# Designing a minibinder for a Streptomycetaceae aldo/keto reductase

The target is an aldo/keto reductase from the Streptomycetaceae, or possibly one domain of it. The site comprises a strand near its N-terminus, the adjoining loops and a helix.

Target sequence: MRGPDPRVVLGLHRSRHERRLLTGALDLGVTALDTSTNYAGFRSHQILARTASDLLPKFTVSTKVGYFPGSDGAEHSLDPVWLKSAVEEAAKDLGREPDLVFLHNPEQSLREAVPYNKDLLAAACTALDDATAKGLCAAWGVAS

Starting binder, 65 residues: MSRSRRRLRVVFDPGSARVRVVDVELDPDVLLVKVTARDPEEAFEVIRELMERFPGVRIHVDVVL

Structure prediction before any mutation:
Amino acid sequence: MRGPDPRVVLGLHRSRHERRLLTGALDLGVTALDTSTNYAGFRSHQILARTASDLLPKFTVSTKVGYFPGSDGAEHSLDPVWLKSAVEEAAKDLGREPDLVFLHNPEQSLREAVPYNKDLLAAACTALDDATAKGLCAAWGVAS
Amino acid sequence: MSRSRRRLRVVFDPGSARVRVVDVELDPDVLLVKVTARDPEEAFEVIRELMERFPGVRIHVDVVL
């Protein structure tokens, strides 16, 4: 079982981000890695860059934006300026551009934005389109 | 959810290994699995079995050590 199997994604939610988890995944043919800006206390990208920078090019890397550090731990926002900055920071902290950036749990901000929720979502989507057009990520999507 | 939006319970032998599949869902496009294990090698045995049991199915596995 050494050939790539692109249908399998290794997720890092609640993971210790150990290097041997990533090397073992590659040995199985798992070449897709999914993380998020808020994993490991907002340190996931930096941990991966520090411990596994040589492995990251072997993965299709996806991450997520929408959660930010706040006074009570974490805050959710669809502010397009914040989202665009988060994609920039993800690329910087990972040491490479992510292949996919997901808008993370947009319902967290959308249900409080009614009746302007469609405008807010459209602005958030435009921010990710703009980040993609600038080459900060290869594509974007939604993860709920 | 999916047209096959139902939980699948994948049971692995819990003998000498502390591997537990907490939630398994078949979403329209993806098998979603969370694996609790003592170390990565135990989780890899579960991942290998998932790949064999569900050929052609997209799989997302979160590994909790």

At the outset, the binder's third strand pairs with the target's backbone at Arg7, Val9 and Gly11, while its helix rests against target Leu21 and Leu28. All structures and binding effects here are computed, and none has been measured. Each trial mutates the template, the best binder so far.

## The helix and the pairing strand

What happens with tyrosine in place of Phe44, in the binder's helix, and histidine in place of Phe54, in the following loop? Predicted binding is much weaker. Phe44 lies against target Leu21, Gly24 and Leu28, and the backbone of Phe54 hydrogen-bonds to target Arg7. The mutant cannot be placed reliably. A hydroxyl may suit that greasy patch poorly, but either mutation could be responsible.

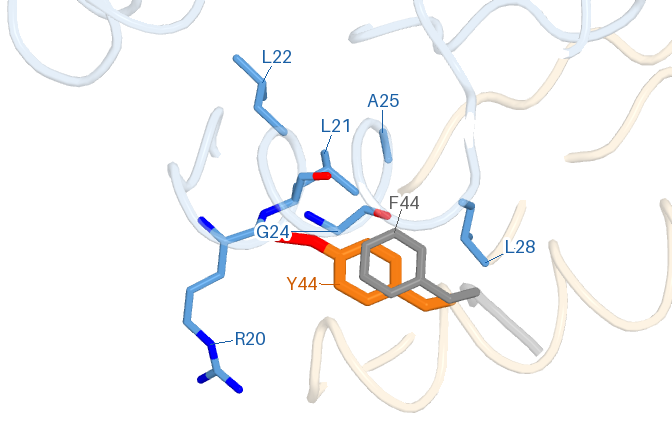
Tyrosine in place of Phe44 near target Leu21, Gly24 and Leu28, with the old side chain gray, the new one orange and target residues blue. Each close-up shows one of several predicted models, with close polar atoms joined by dashes; the text goes by what most predictions agree on, which may be fewer bonds.

How about methionine in place of His60 and isoleucine in place of Val63, both on the strand? The pair is expected to hurt. His60 touches target Asp34, and Val63 nestles against target Leu10 and Leu21. Lost polarity or added bulk might matter, but the mutant's position is too uncertain to tell.

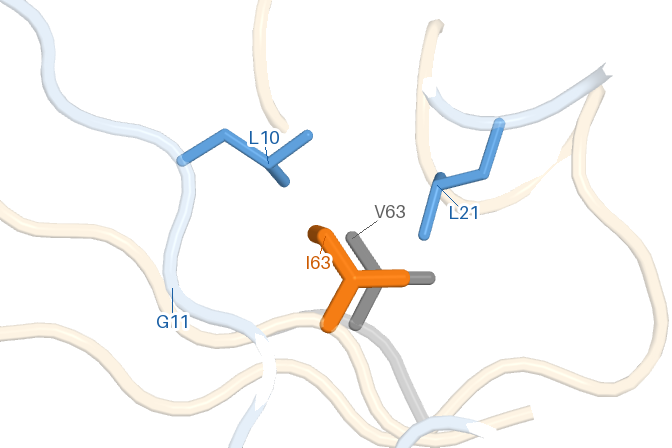
Isoleucine in place of Val63, with target Leu10, Gly11 and Leu21.

Would glutamate in place of Arg58, near target Arg7, make a difference? This design is inferior by the computed score. Arg58 only grazes that arginine, and although an opposite charge looks attractive, no dependable binding arrangement emerges. The contacts do not explain the loss.

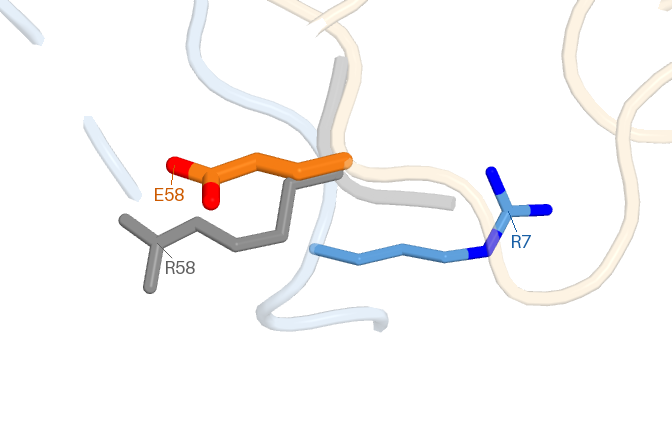
Glutamate in place of Arg58, beside target Arg7.

Suppose we combine methionine in place of both Phe54 and Pro55, glutamate in place of Arg58 and isoleucine in place of Val63? The result is expected to be a far weaker binder. The first three positions lie by target Arg7, the fourth by target Leu10 and Leu21. Docking is again uncertain, and only the glutamate has been tested alone.

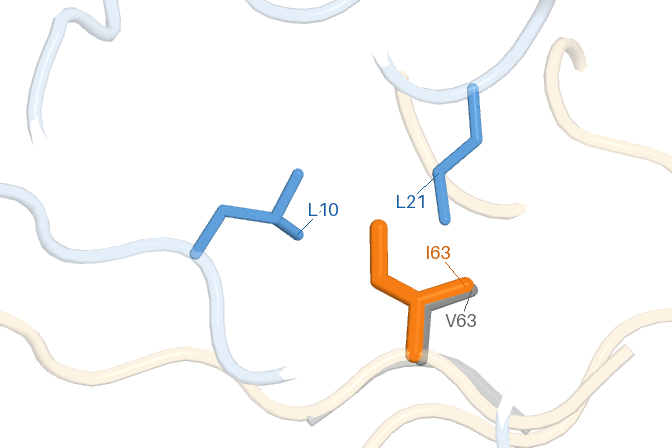
Isoleucine in place of Val63, with target Leu10 and Leu21.

What does arginine in place of Glu52 do to the helix? Predicted binding is essentially unchanged, and the template stays. Neither side chain keeps a contact with the target here, which probably explains the tolerance, although binder Phe44 newly reaches target Ala25.

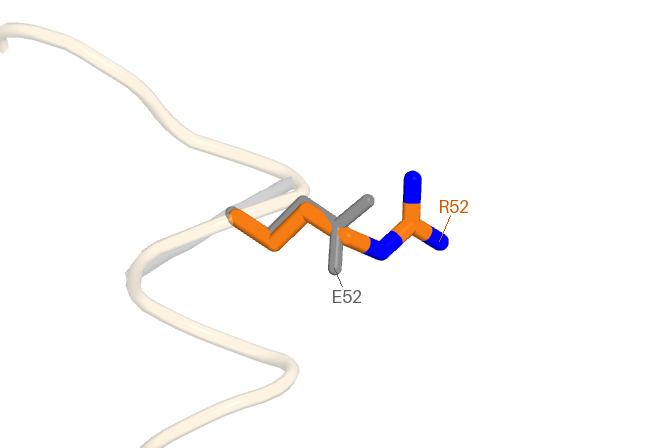
Arginine in place of Glu52, with no target residue near enough to draw.

And arginine in place of Asp62, on the strand? This is expected to hurt badly. Asp62 sits against target Gly11, whereas the mutant finds no convincing fit. A long, positive side chain may be unwelcome so near target Arg14.

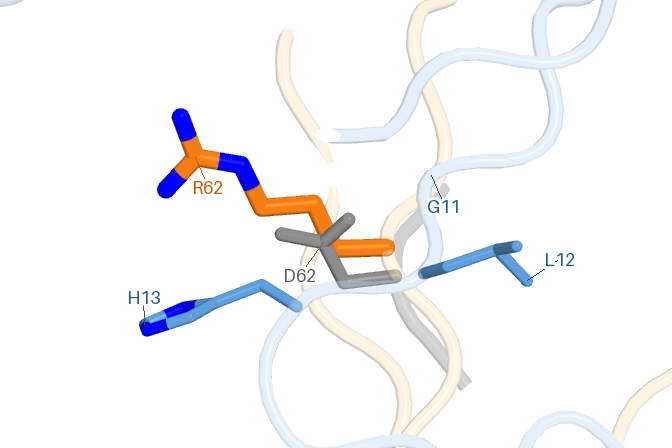
Arginine in place of Asp62, with target Gly11, Leu12 and His13.

## The binder's C-terminus and the helix beside it

What about glutamate in place of Val64, at the strand's end? Predicted binding is stronger, and this becomes the template. Valine merely leans on target Arg14. Glutamate keeps that contact and adds a salt bridge, so matching the charge is the likely benefit.

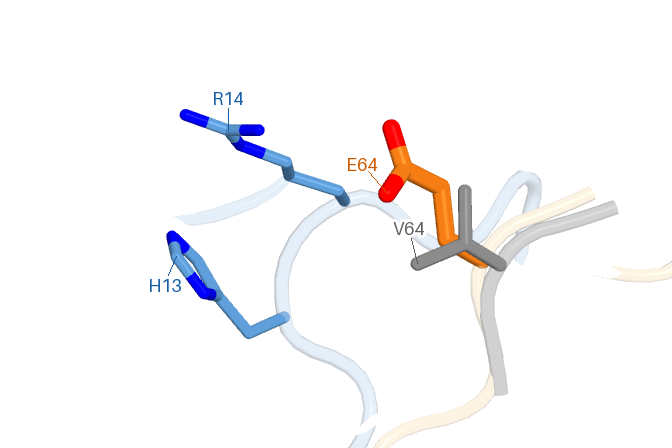
Glutamate in place of Val64, with target His13 and Arg14.

How does the binder fare with leucine in place of Phe44 and alanine in place of the terminal Leu65? It is expected to be a much stronger binder, and both mutations carry forward. Leu44 covers the same target patch as phenylalanine, plus Ala25. Where Leu65 only brushed the target's loop, Ala65 forms a backbone hydrogen bond with target Arg16. Binder Arg38 also bonds to Arg16, while binder Pro40 and Glu41 gain contacts with target Glu18 and Arg20, respectively. Smaller side chains may let the surfaces settle together, though the credit cannot be divided.

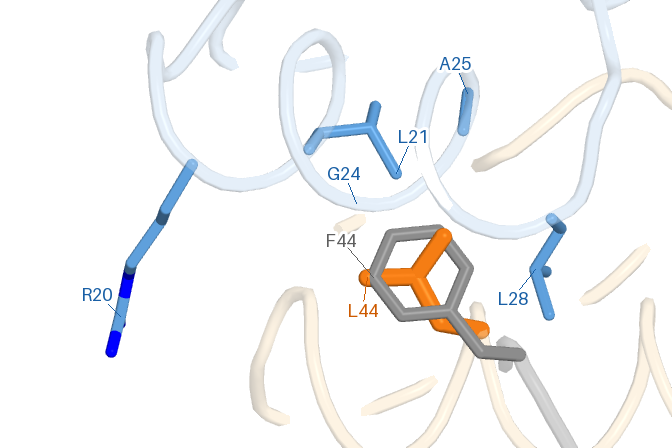
Leucine in place of Phe44, with target Leu21, Gly24, Ala25 and Leu28.

## The strand and its flanking loops

Now what of asparagine in place of Met1, serine in place of Pro40, histidine in place of Val57 and tyrosine in place of His60? Together they are expected to help, and all four enter the template. Ser40, in the helix, keeps proline's contacts with target Arg20 and Leu21 and hydrogen-bonds to target Glu18. Tyr60 retains contact with target Val9 and Asp34, reaches Gly11 and adds a hydrogen bond to Asp34. Position 1 stays clear of the target. The backbone bonds from binder positions 51 and 57 to target Arg7 give way to one from Pro55, and binder Asp62 now bonds to the backbone of target His13. The two hydroxyls meeting acidic partners are plausible contributors, but neither is isolated.

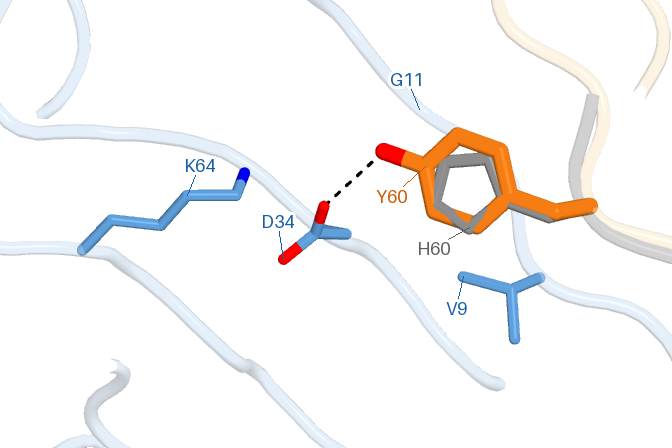
Tyrosine in place of His60, with target Val9, Gly11, Asp34 and Lys64.

What follows from lysine in place of Arg5, glycine in place of Ala17, lysine in place of Gly56 and alanine in place of Val61? Predicted binding holds about level, so the template stands. Loop positions 5 and 17 make no lasting contact, and 56 only skims target Arg7. Ala61 preserves the strand's backbone bonds to target Val9 and Gly11.

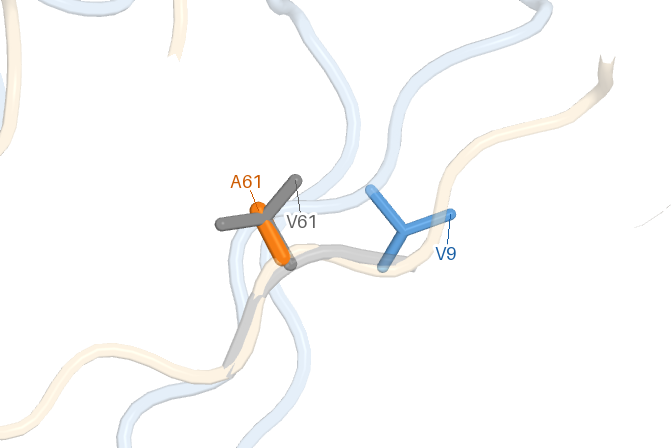
Alanine in place of Val61, beside target Val9.

And alanine in place of Val61 by itself? The computed score again hardly moves, and valine stays. The same hydrogen bonds persist, suggesting that this position serves mainly through its backbone.

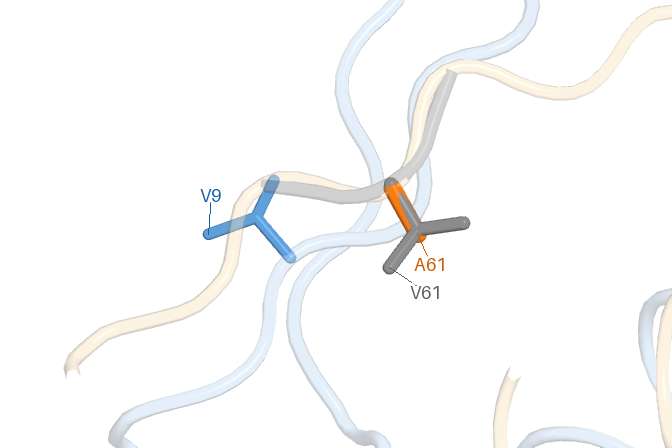
Alanine in place of Val61 as a single mutation, beside target Val9.

What about glycine in place of Ile59, further back along the strand? Predicted binding is weaker. The backbone bonds to target Arg7 and Val9 survive, but isoleucine's packing against target Val8 disappears. Despite new contacts elsewhere, the binder also loses its Arg38 bond to target Arg16 and its Glu41 salt bridge to target Arg20. This side chain probably helps seat the whole binder, and glycine may also loosen the strand.

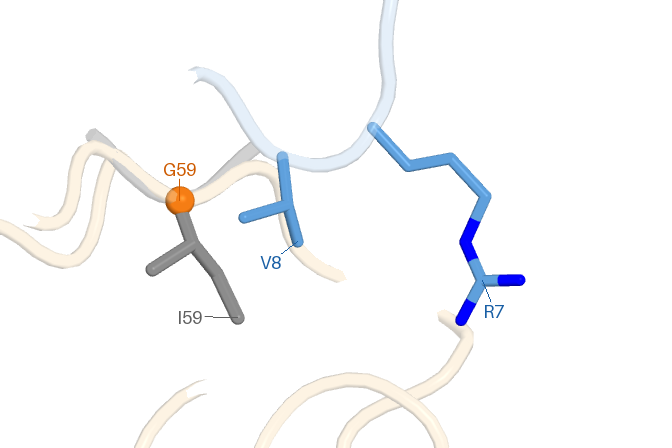
Glycine in place of Ile59, with target Arg7 and Val8.

Where do we land with serine in place of Glu52, tyrosine in place of Arg58, threonine in place of Val63 and leucine in place of Glu64? The combination is expected to hurt. In this template Glu52 forms a salt bridge with target Arg2, which serine loses. Polar Thr63 gives up valine's packing on target Leu10 and Leu21 and its backbone bond to Gly11. Tyr58 and Leu64 still touch target Arg7 and Arg14, respectively, but leucine offers no charge. Any of these differences could contribute.

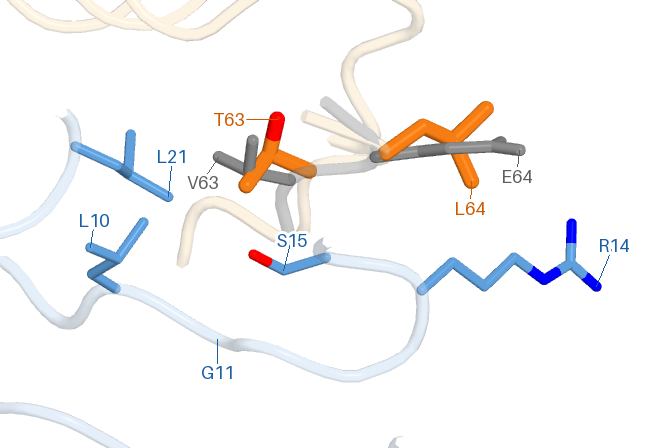
Threonine in place of Val63 and leucine in place of Glu64, with target Leu10, Arg14 and Leu21.

What if we put tyrosine in place of His57, serine in place of Val61, valine in place of Asp62 and histidine in place of Glu64? This design is far inferior by the computed score. Positions 57, 61 and 64 keep their contacts, while Val62 touches target His13 without aspartate's hydrogen bond. Removing two acids beside target His13 and Arg14 may be costly, but the contacts alone hardly explain so large a drop.

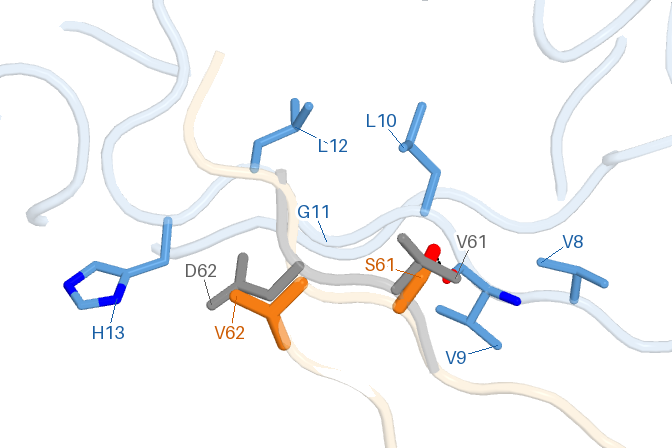
Serine in place of Val61 and valine in place of Asp62, along target Val8 to His13.

How about valine in place of Glu52, tryptophan in place of Arg58, leucine in place of Ile59 and glutamate in place of Asp62? We get what is expected to be a weaker binder. Trp58 and Leu59 keep their predecessors' contacts, and Glu62 hydrogen-bonds to target His13, though no longer to its backbone. Val52 forfeits the salt bridge to target Arg2, and binder Val63 loses its backbone bond to target Ser15. New backbone bonds from binder Gly56 and Ala65 apparently do not compensate.

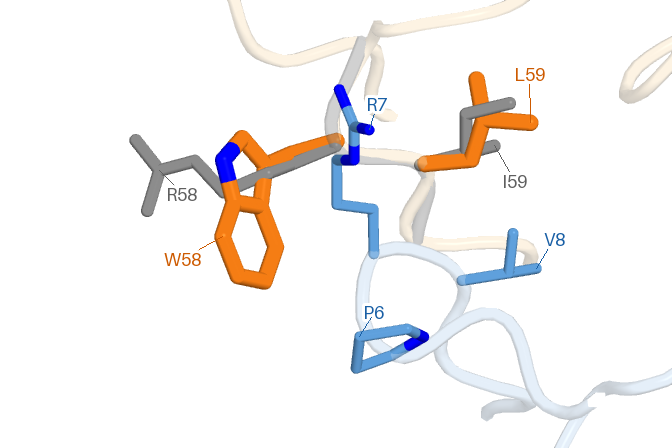
Leucine in place of Ile59 and tryptophan in place of Arg58, with target Pro6, Arg7 and Val8.

What comes of serine in place of Asp39, proline in place of Ser40, leucine in place of His57 and leucine in place of Ala65? Predicted binding weakens. Ser39 loses a faint contact with target Arg16, and Leu57 gains a backbone bond to target Arg7. Pro40 cannot donate serine's hydrogen bond to target Glu18. Leu65 touches more of the target's loop, but its backbone bond shifts from Arg16 to Arg14, and binder Arg38 lets go of Arg16. This fits a preference for a small terminal residue without proving it.

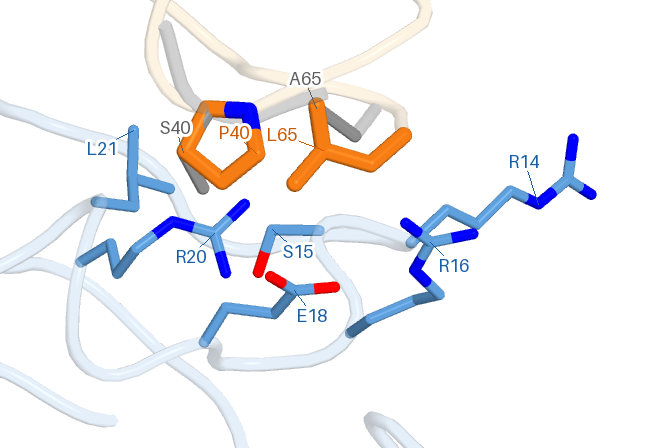
Proline in place of Ser40 and leucine in place of Ala65, with target Arg14, Arg16, Glu18 and Arg20.

## What this target wants from a binder

The best design carries Asn1, Ser40, Leu44, His57, Tyr60, Glu64 and Ala65. It is predicted to bind far more strongly than the starting binder, with a confidently modelled interface.

Final binder: NSRSRRRLRVVFDPGSARVRVVDVELDPDVLLVKVTARDSEEALEVIRELMERFPGHRIYVDVEA

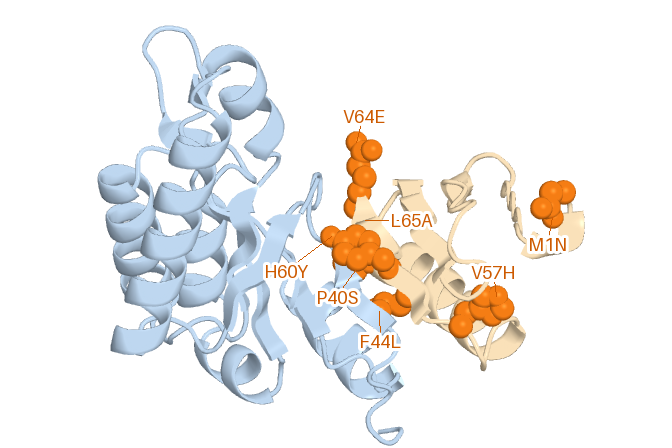
The final complex, with the target pale blue, the binder pale orange and side chains that differ from the start as orange spheres.

The predictions favor a binder strand whose positions 59, 61, 63 and 65 pair with the target's backbone from Arg7 to Arg16. Hydrophobic side chains belong at 59, against target Val8, and at 63, against target Leu10 and Leu21, while 61 accepts valine or alanine. On the binder's helix, Leu44, Ile47 and Met51 cover the nonpolar surface around target Leu21, Leu28 and Val30.

Around this core, the predictions favor an acid at binder position 64 near target Arg14, and aspartate at 62 beside target His13. Binder Glu41 and Glu52 meet target Arg20 and Arg2. With less certainty, because they arrived in groups, the preferred choices include leucine at 44, a small residue at 65, and hydroxyls at 40 and 60 facing target Glu18 and Asp34.

The computed results argue against arginine at 62, glycine at 59 and glutamate at 58. Replacing Val63 or Phase54's aromatic neighbor-loop anchor, Phe54, also calls for caution, although those losses came only in combination with other mutations.